# Designing a minibinder for a bacterial SPASM domain-containing protein

This site on a bacterial SPASM domain-containing protein mixes aromatic and aliphatic side chains with charged and polar ones, spread over helices and loops. A binder has to cover the nonpolar surface without stripping water from polar groups that it cannot partner. The starting design is a 64-residue minibinder that meets the site with four strands and their loops.

Target sequence: MSFSSGRCAGERYAFANLATALQEIHQGTHRPYPCGAGGGYFGVSADGALYACHRFVQDESARFGDVWKGVDVAIQERWLTTRHVHRQHPCSGCWARYFCGGGCHHEVIYRGRPACEYIRGWLEFSLKAYVQLLTARSEYFGAA

Starting binder sequence: QWPRRTLRFGPDDDFGDGEEPDFEFTQYFKGPVTPSEEILDFDTPNGRFRIIIRTEEVDESEVQ

Predicted structure:
Amino acid sequence: MSFSSGRCAGERYAFANLATALQEIHQGTHRPYPCGAGGGYFGVSADGALYACHRFVQDESARFGDVWKGVDVAIQERWLTTRHVHRQHPCSGCWARYFCGGGCHHEVIYRGRPACEYIRGWLEFSLKAYVQLLTARSEYFGAA
Amino acid sequence: QWPRRTLRFGPDDDFGDGEEPDFEFTQYFKGPVTPSEEILDFDTPNGRFRIIIRTEEVDESEVQ
């Protein structure tokens, strides 16, 4: 079996690593967001300001607070509501919505959605790889 | 209403009437959802397989 190591490795799509994708499929722990930006982790500027993630550092439209006072909860709630995959077009009707989570927030906000076909193709490949591994080598994912 | 995503897969012939797929994973999410269904059919050295990814709304009485 051949796995893609394409341009997504080490970029905005954590699921681009096949081993990670297989574990997420096996665990069934996908969320309606593509990553933890604005929810579970934040980018920090040299001045101690907090942003949705490292790509938004010094982007004041995505500033959440600072390291001394912490995250502004109202800003965070608005971000999570707005960025939820159910609030994204066309993601709210896409079969891949809970695997993809709507795509990298920075890319979507500033460049549109150029990666959707690539992401869906990679997810189809990963799901097929998962099924083959599970049915041929079930012990790969741990004790059953 | 609770949106539900299921992932079901197994040999292609396991999806007939009265058949159970080899595996099924289910997740629940809050809020209304636009339903979807994607079916992936593919060949392997061990036969033809099917994966179904389905998103649908379900009653709270169906949520465990």

All structures and binding effects here are computed predictions that only experiments could confirm. Each trial mutates the parent, meaning the best design so far. Target residues are always identified as such, and all others belong to the binder.

## Trial 1: F29L + I51M

F29L + I51M ranks far worse than the starting design, which remains the parent. Before mutation, F29 rests on target H86, and I51 sits against target L127, K128 and V131 along a helix. The variant cannot be placed reliably, so its contacts are unknown. Both replacements stay hydrophobic, suggesting that shape matters at one or both positions.

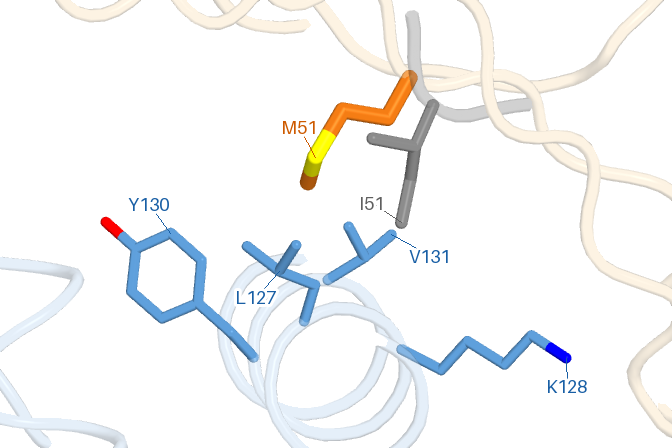
I51M beside target L127, K128 and V131, with the old side chain gray, the new one orange and target residues blue. Here and below, any dashes link polar atoms that lie close in one sampled model; the discussion ignores those that don't recur across predictions.

## Trial 2: P3A + R5Q

With P3A + R5Q, the modelled interface improves greatly, and this variant becomes the parent. Position 3 stays marginal, while its strand 1 neighbor at position 5 shifts from target F99 to target Y98. On strand 2, Q27 gains packing against target H30 and F29 against target R31, although F25 leaves target Y130. Removing a long, charged side chain may help the sheet settle on the aromatic patch, but the loss of proline could also contribute.

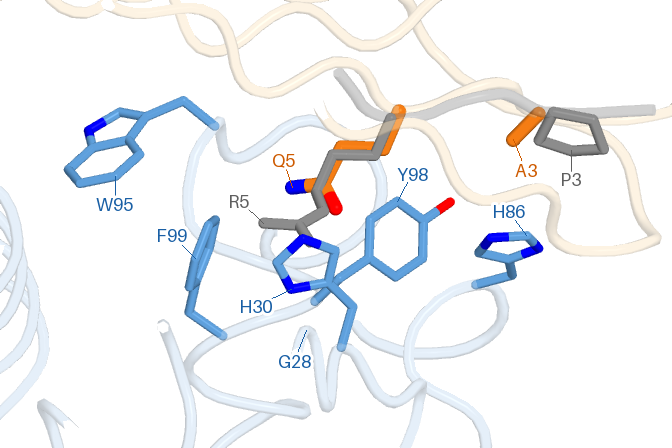
R5Q and P3A near target H30, H86, Y98 and F99.

## Trial 3: K30Q + S36T

K30Q + S36T leaves predicted binding essentially unchanged, and the parent stays. K30 only grazes target H84 and H86, whereas Q30 hydrogen-bonds to the latter through its backbone. T36 preserves serine's hydrogen bond to target R97, as its hydroxyl allows, and adds packing on target G93. The added contacts bring no evident advantage.

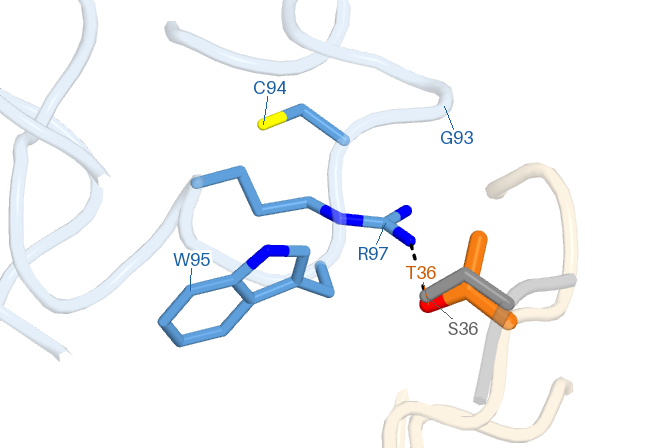
S36T beside target G93, W95 and R97.

## Trial 4: Q5W + T55W

The predicted effect of Q5W + T55W is strongly negative, so neither is kept. In the parent, Q5 lies against target Y98 and T55 against target R97. No dependable binding mode emerges for the variant. Tryptophan can pair well with aromatic rings and arginine, but there may be too little room for it at one or both sites.

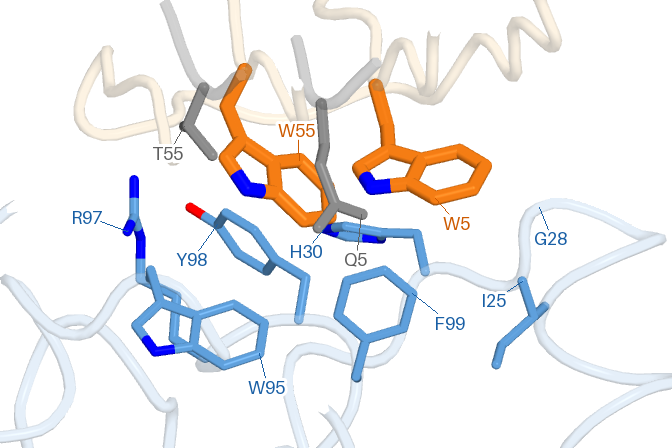
Q5W and T55W with target W95, R97, Y98 and F99.

## Trial 5: S36T + E38N

S36T + E38N ranks about level with the parent and is not adopted. On strand 3, T36 keeps the hydrogen bond to target R97 and adds contact with target G93 and W95. N38 still touches target W95 while removing a negative charge near target E124, and L40 gains target K128. Since S36T also appears in a neutral pair in trial 3, the repulsion at E38 probably costs little.

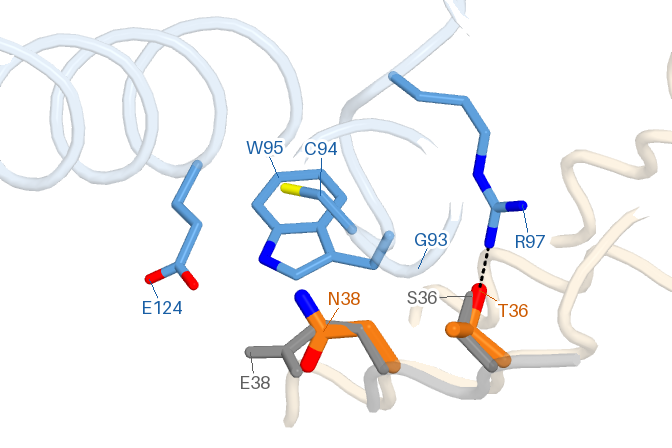
S36T and E38N near target W95, R97 and E124.

## Trial 6: I51M + I53V

The modelled interface deteriorates sharply with I51M + I53V, and the parent stands. On strand 4, I51 covers target L127, K128 and V131, while I53 meets target W95, F99 and L127. The variant's placement is uncertain. Flexible methionine and shorter valine may fill this hydrophobic area less well. I51M is shared with trial 1, making it a suspect without isolating it.

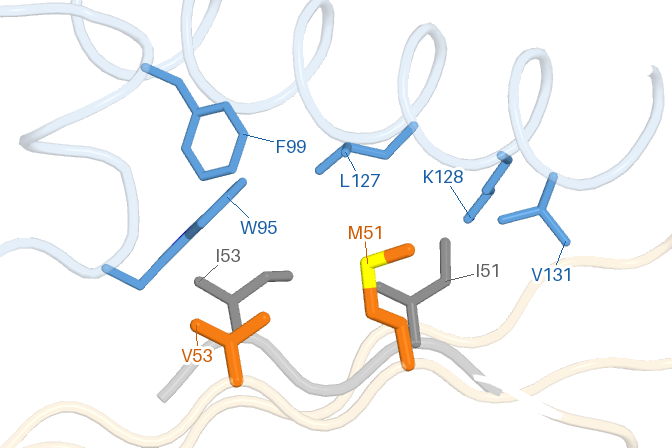
I51M and I53V overlaid on the parent's pose, near target W95, L127 and V131.

## Trial 7: P35V + F42N

P35V + F42N greatly reduces predicted binding and is discarded. Loop residue P35 only brushes target R97, whereas F42 lies on target K128 and V131. The variant has no trustworthy pose. Small, polar asparagine is probably a poor substitute for a ring against valine and lysine's hydrocarbon chain, though losing proline may also loosen the loop.

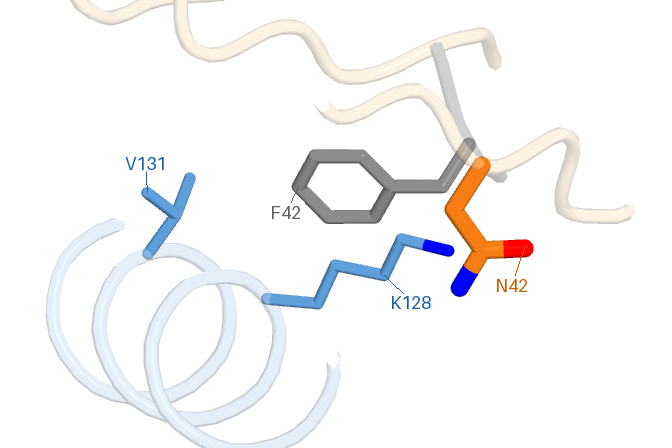
F42N overlaid on the parent's pose, beside target K128 and V131.

## Trial 8: F42Y + N46F

F42Y + N46F ranks worse, leaving the parent in place. Y42 retains the contact with target K128 but loses target V131. In the following loop, N46 lightly touches target T135 and A136, while F46 finds no consistent partner. The cost could come from a hydroxyl near nonpolar surface, an unpartnered ring in the loop, or both.

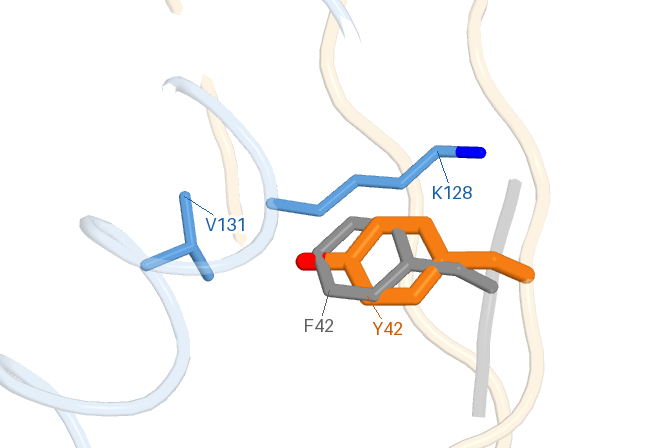
F42Y next to target K128 and V131.

## Trial 9: F29A + S36A

For F29A + S36A the predicted effect is negative, and both are dropped. F29 spans target H30, R31, P32 and Y98, of which alanine reaches only H30 and Y98. A36 touches target W95 but lacks the hydroxyl to bond with target R97. A new backbone hydrogen bond between T34 and target S92, and F42 packing on target Q132, apparently fail to compensate.

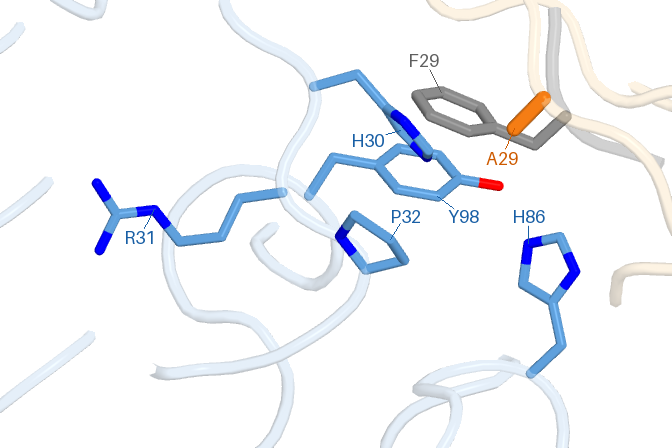
F29A among target H30, R31, P32 and Y98.

## Trial 10: F23R + I51E

Predicted binding is much reduced by F23R + I51E, so the parent is retained. F23 has no stable target contact in this parent, but I51 sits on target L127, K128 and V131. No reliable complex is obtained. Burying glutamate against leucine and valine is a plausible cause, even with a lysine nearby, although R23 may contribute.

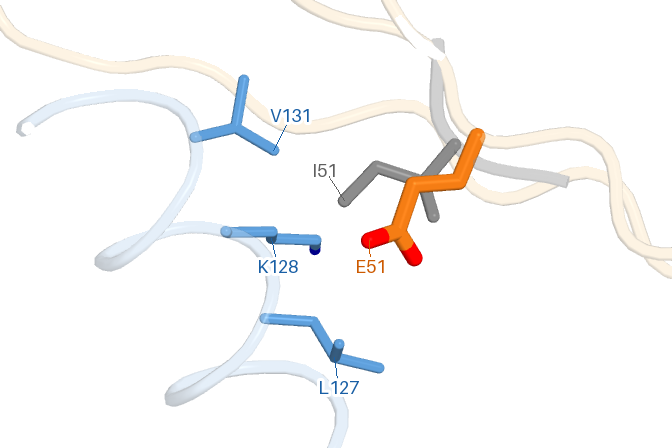
I51E overlaid on the parent's pose, facing target L127, K128 and V131.

## Trial 11: F9I + V33P

F9I + V33P ranks better and becomes the parent. F9 reaches target Y130, V131 and L134, whereas I9 touches only target V131. F25 regains target Y130, and I51 loses target K128. Like valine, P33 skims target R97 and Y98, now with target H86 as well. The smaller residue at 9 may leave room for F25, and proline may stiffen its loop, but the two effects cannot be separated.

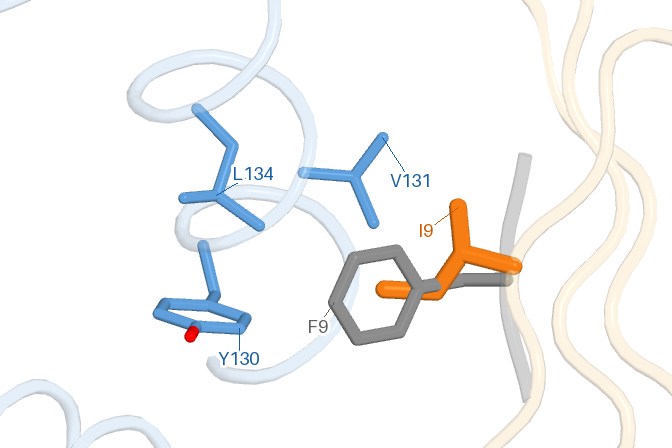
F9I beside target Y130, V131 and L134.

## Trial 12: G31H + L40R

G31H + L40R has a large negative predicted effect and is not carried forward. G31 makes only glancing contact with target H86, while L40 rests on target E124 and L127. The variant cannot be positioned with confidence. Arginine could in principle pair with the glutamate, but may suit the adjacent leucine poorly. Replacing glycine could also strain the loop.

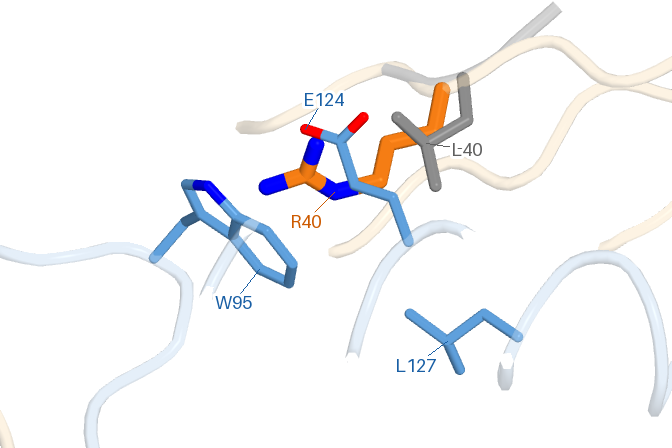
L40R overlaid on the parent's pose, near target W95, E124 and L127.

## Trial 13: F25H + I53W

With F25H + I53W, the modelled interface deteriorates severely, and the parent stays. Position 25 exchanges target Y130 for target G28. W53 keeps isoleucine's contact with target W95 and adds target H30 and L127. I9 and F23 gain contacts too, yet Q5 loses target F99, and Q27 loses its packing and hydrogen bond at target G28. The bulky indole, or the more polar ring at 25, may disturb the neighboring fit.

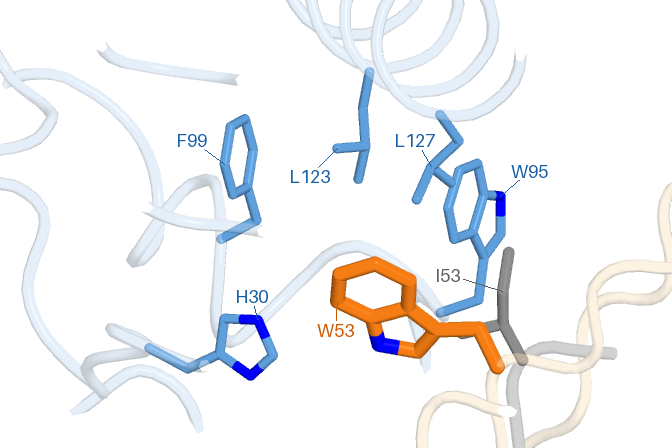
I53W among target H30, W95, F99 and L127.

## Trial 14: Q5L + K30E

Predicted binding is about unchanged by Q5L + K30E, and neither is adopted. Leucine meets target Y98 and F99 as glutamine does, and position 30 stays at the fringe of target H84 and H86 despite its reversed charge. Elsewhere, I9 and F23 replace F25 on target Y130, among other shifts. Position 5 appears not to need an amide, nor position 30 a positive charge.

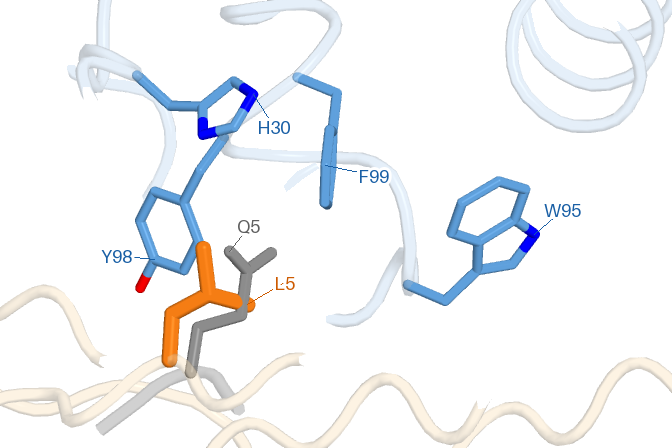
Q5L beside target Y98 and F99.

## Trial 15: Q5V + F42Y

Q5V + F42Y ranks far worse and is set aside. The shorter V5 holds target Y98 but loses target F99, and Q27 loses a hydrogen bond to target H30. Y42 keeps both target K128 and V131 this time, so the contact lost in trial 8 cannot explain both results. Valine's short, branched shape and tyrosine's hydroxyl each remain possible causes.

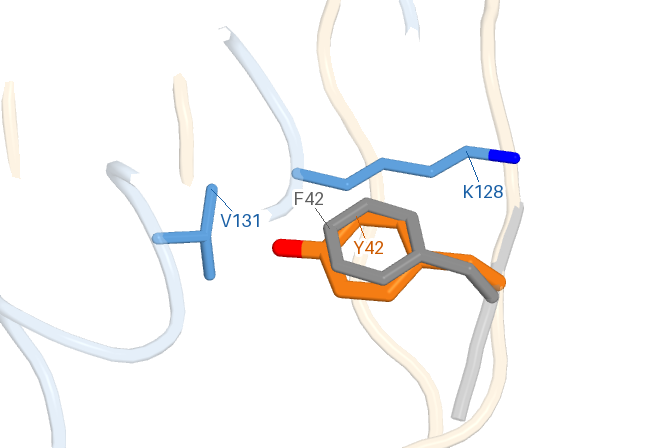
F42Y with target K128 and V131.

## Trial 16: Q5R + F29Y

The predicted effect of Q5R + F29Y is strongly negative, and the parent holds. Q5 normally meets target Y98 and F99, and F29 lies between target Y98 and the target's H30 to P32 loop. The variant's contacts cannot be assigned reliably. Together with trial 2, this suggests that arginine is unfavorable at 5, though the hydroxyl added at 29 could also interfere.

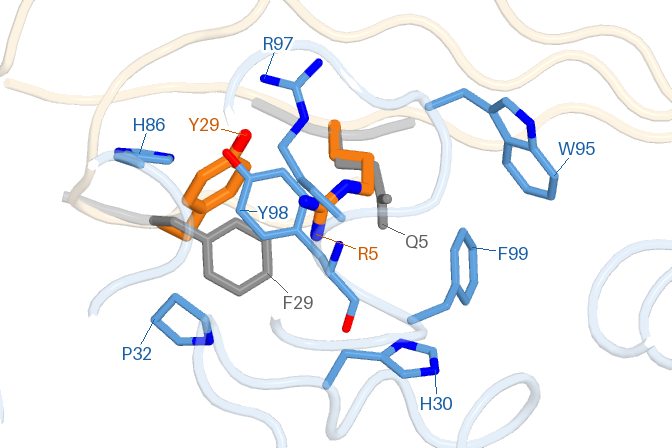
Q5R and F29Y overlaid on the parent's pose, near target H30, P32, Y98 and F99.

## Trial 17: L7Y + I53A

L7Y + I53A sharply reduces predicted binding and is rejected. In the parent, L7 on strand 1 touches target L127, and I53 touches target W95. The variant yields no convincing arrangement. Tyrosine may crowd one part of this hydrophobic patch, while alanine may leave a gap in another.

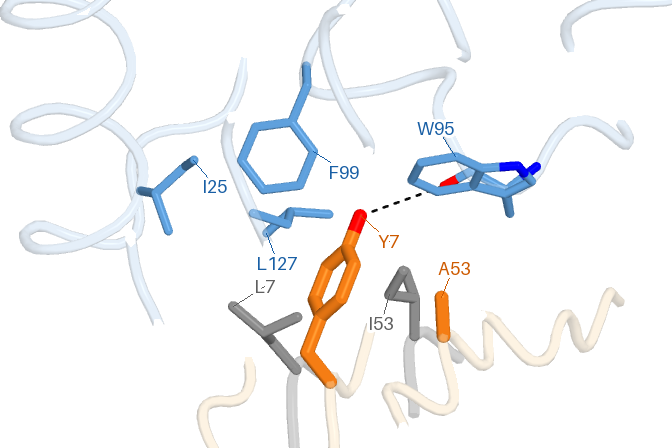
L7Y and I53A near target W95, F99 and L127.

## Trial 18: P33V + T44D

P33V + T44D ranks far worse, so both loop residues stay as they are. P33 lightly touches target H86, R97 and Y98, whereas V33 grazes only target R97. D44 turns threonine's packing on target Q132 into a faint contact, and P45 loses that partner too. The result is consistent with a useful proline at 33, but disruption around position 44 could equally explain it.

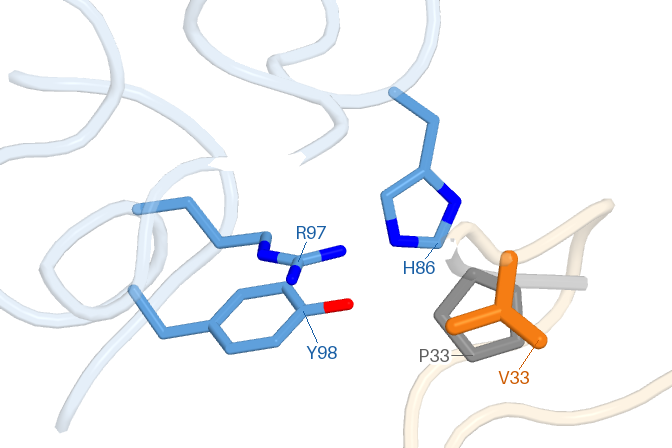
P33V near target H86, R97 and Y98.

## Trial 19: A3G + T34Y

A3G + T34Y makes the modelled interface deteriorate greatly and is not kept. G3 loses alanine's faint contacts. T34 rests on target G93 and bonds through its backbone to target R97, while Y34 instead meets target H84 and H86 and bonds to target Y98. The binder shifts, gaining a salt bridge from E38 to target R97 but separating Q5 from target F99 and L7 from target L127. Accommodating the large ring may pull the sheet out of position, though glycine could also weaken strand 1.

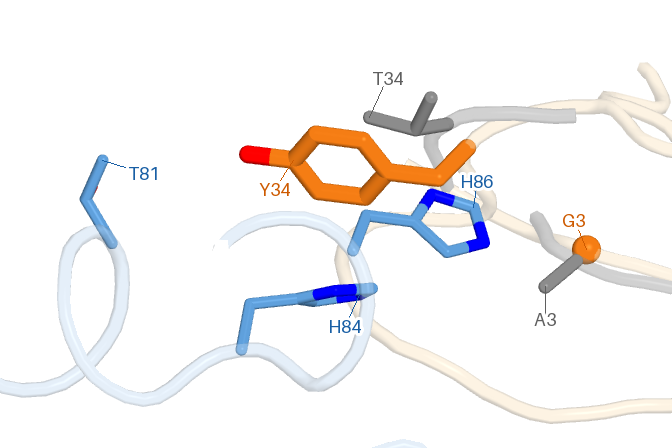
T34Y and A3G near target T81, H84 and H86, with the parent overlaid on the new pose.

## The final design

The best design is the parent from trial 11. It carries P3A + R5Q + F9I + V33P, ranks far better than the start and has a confidently predicted interface.

Final binder sequence: QWARQTLRIGPDDDFGDGEEPDFEFTQYFKGPPTPSEEILDFDTPNGRFRIIIRTEEVDESEVQ

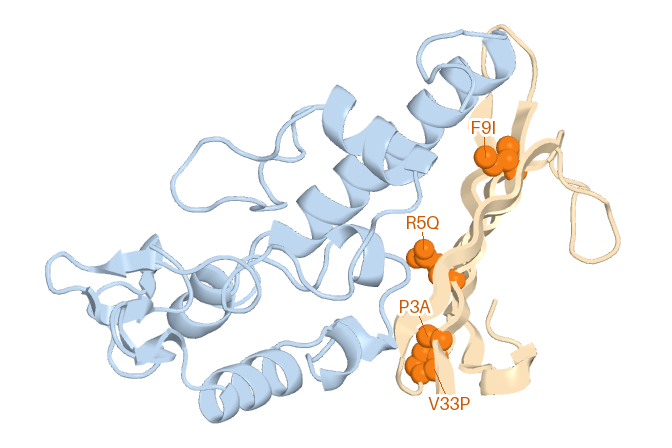
The final complex, with the target pale blue, the binder pale orange and side chains that differ from the start as orange spheres.

## What this target wants from a binder

Because the mutations come in pairs, preferences at single positions are inferences. The predictions favor a closely fitted hydrophobic face, with L7, I9, L40, F42, F49 and I51 around target L127 and V131, and I53 on target W95. F23 and F25 extend this face to target L134 and Y130.

At target Y98 and F99, the models favor a medium-sized, uncharged residue at position 5, either glutamine or leucine, with phenylalanine nearby at 29. Polar contacts complete the fit: Q27 bonds to target G28 and H30, while the T34 backbone and a small hydroxyl side chain at 36 engage target R97. Proline at 33 and threonine at 44 appear worth keeping, whereas positions 30 and 38 tolerate the charge changes tried.

The predictions argue against charge at 40 or 51, arginine at 5, more polar replacements for F42, reshaping I51 or I53, and bulky rings at 5, 7, 34 or 55. Added contacts alone are a poor guide, since several variants gain them while losing existing ones and rank worse.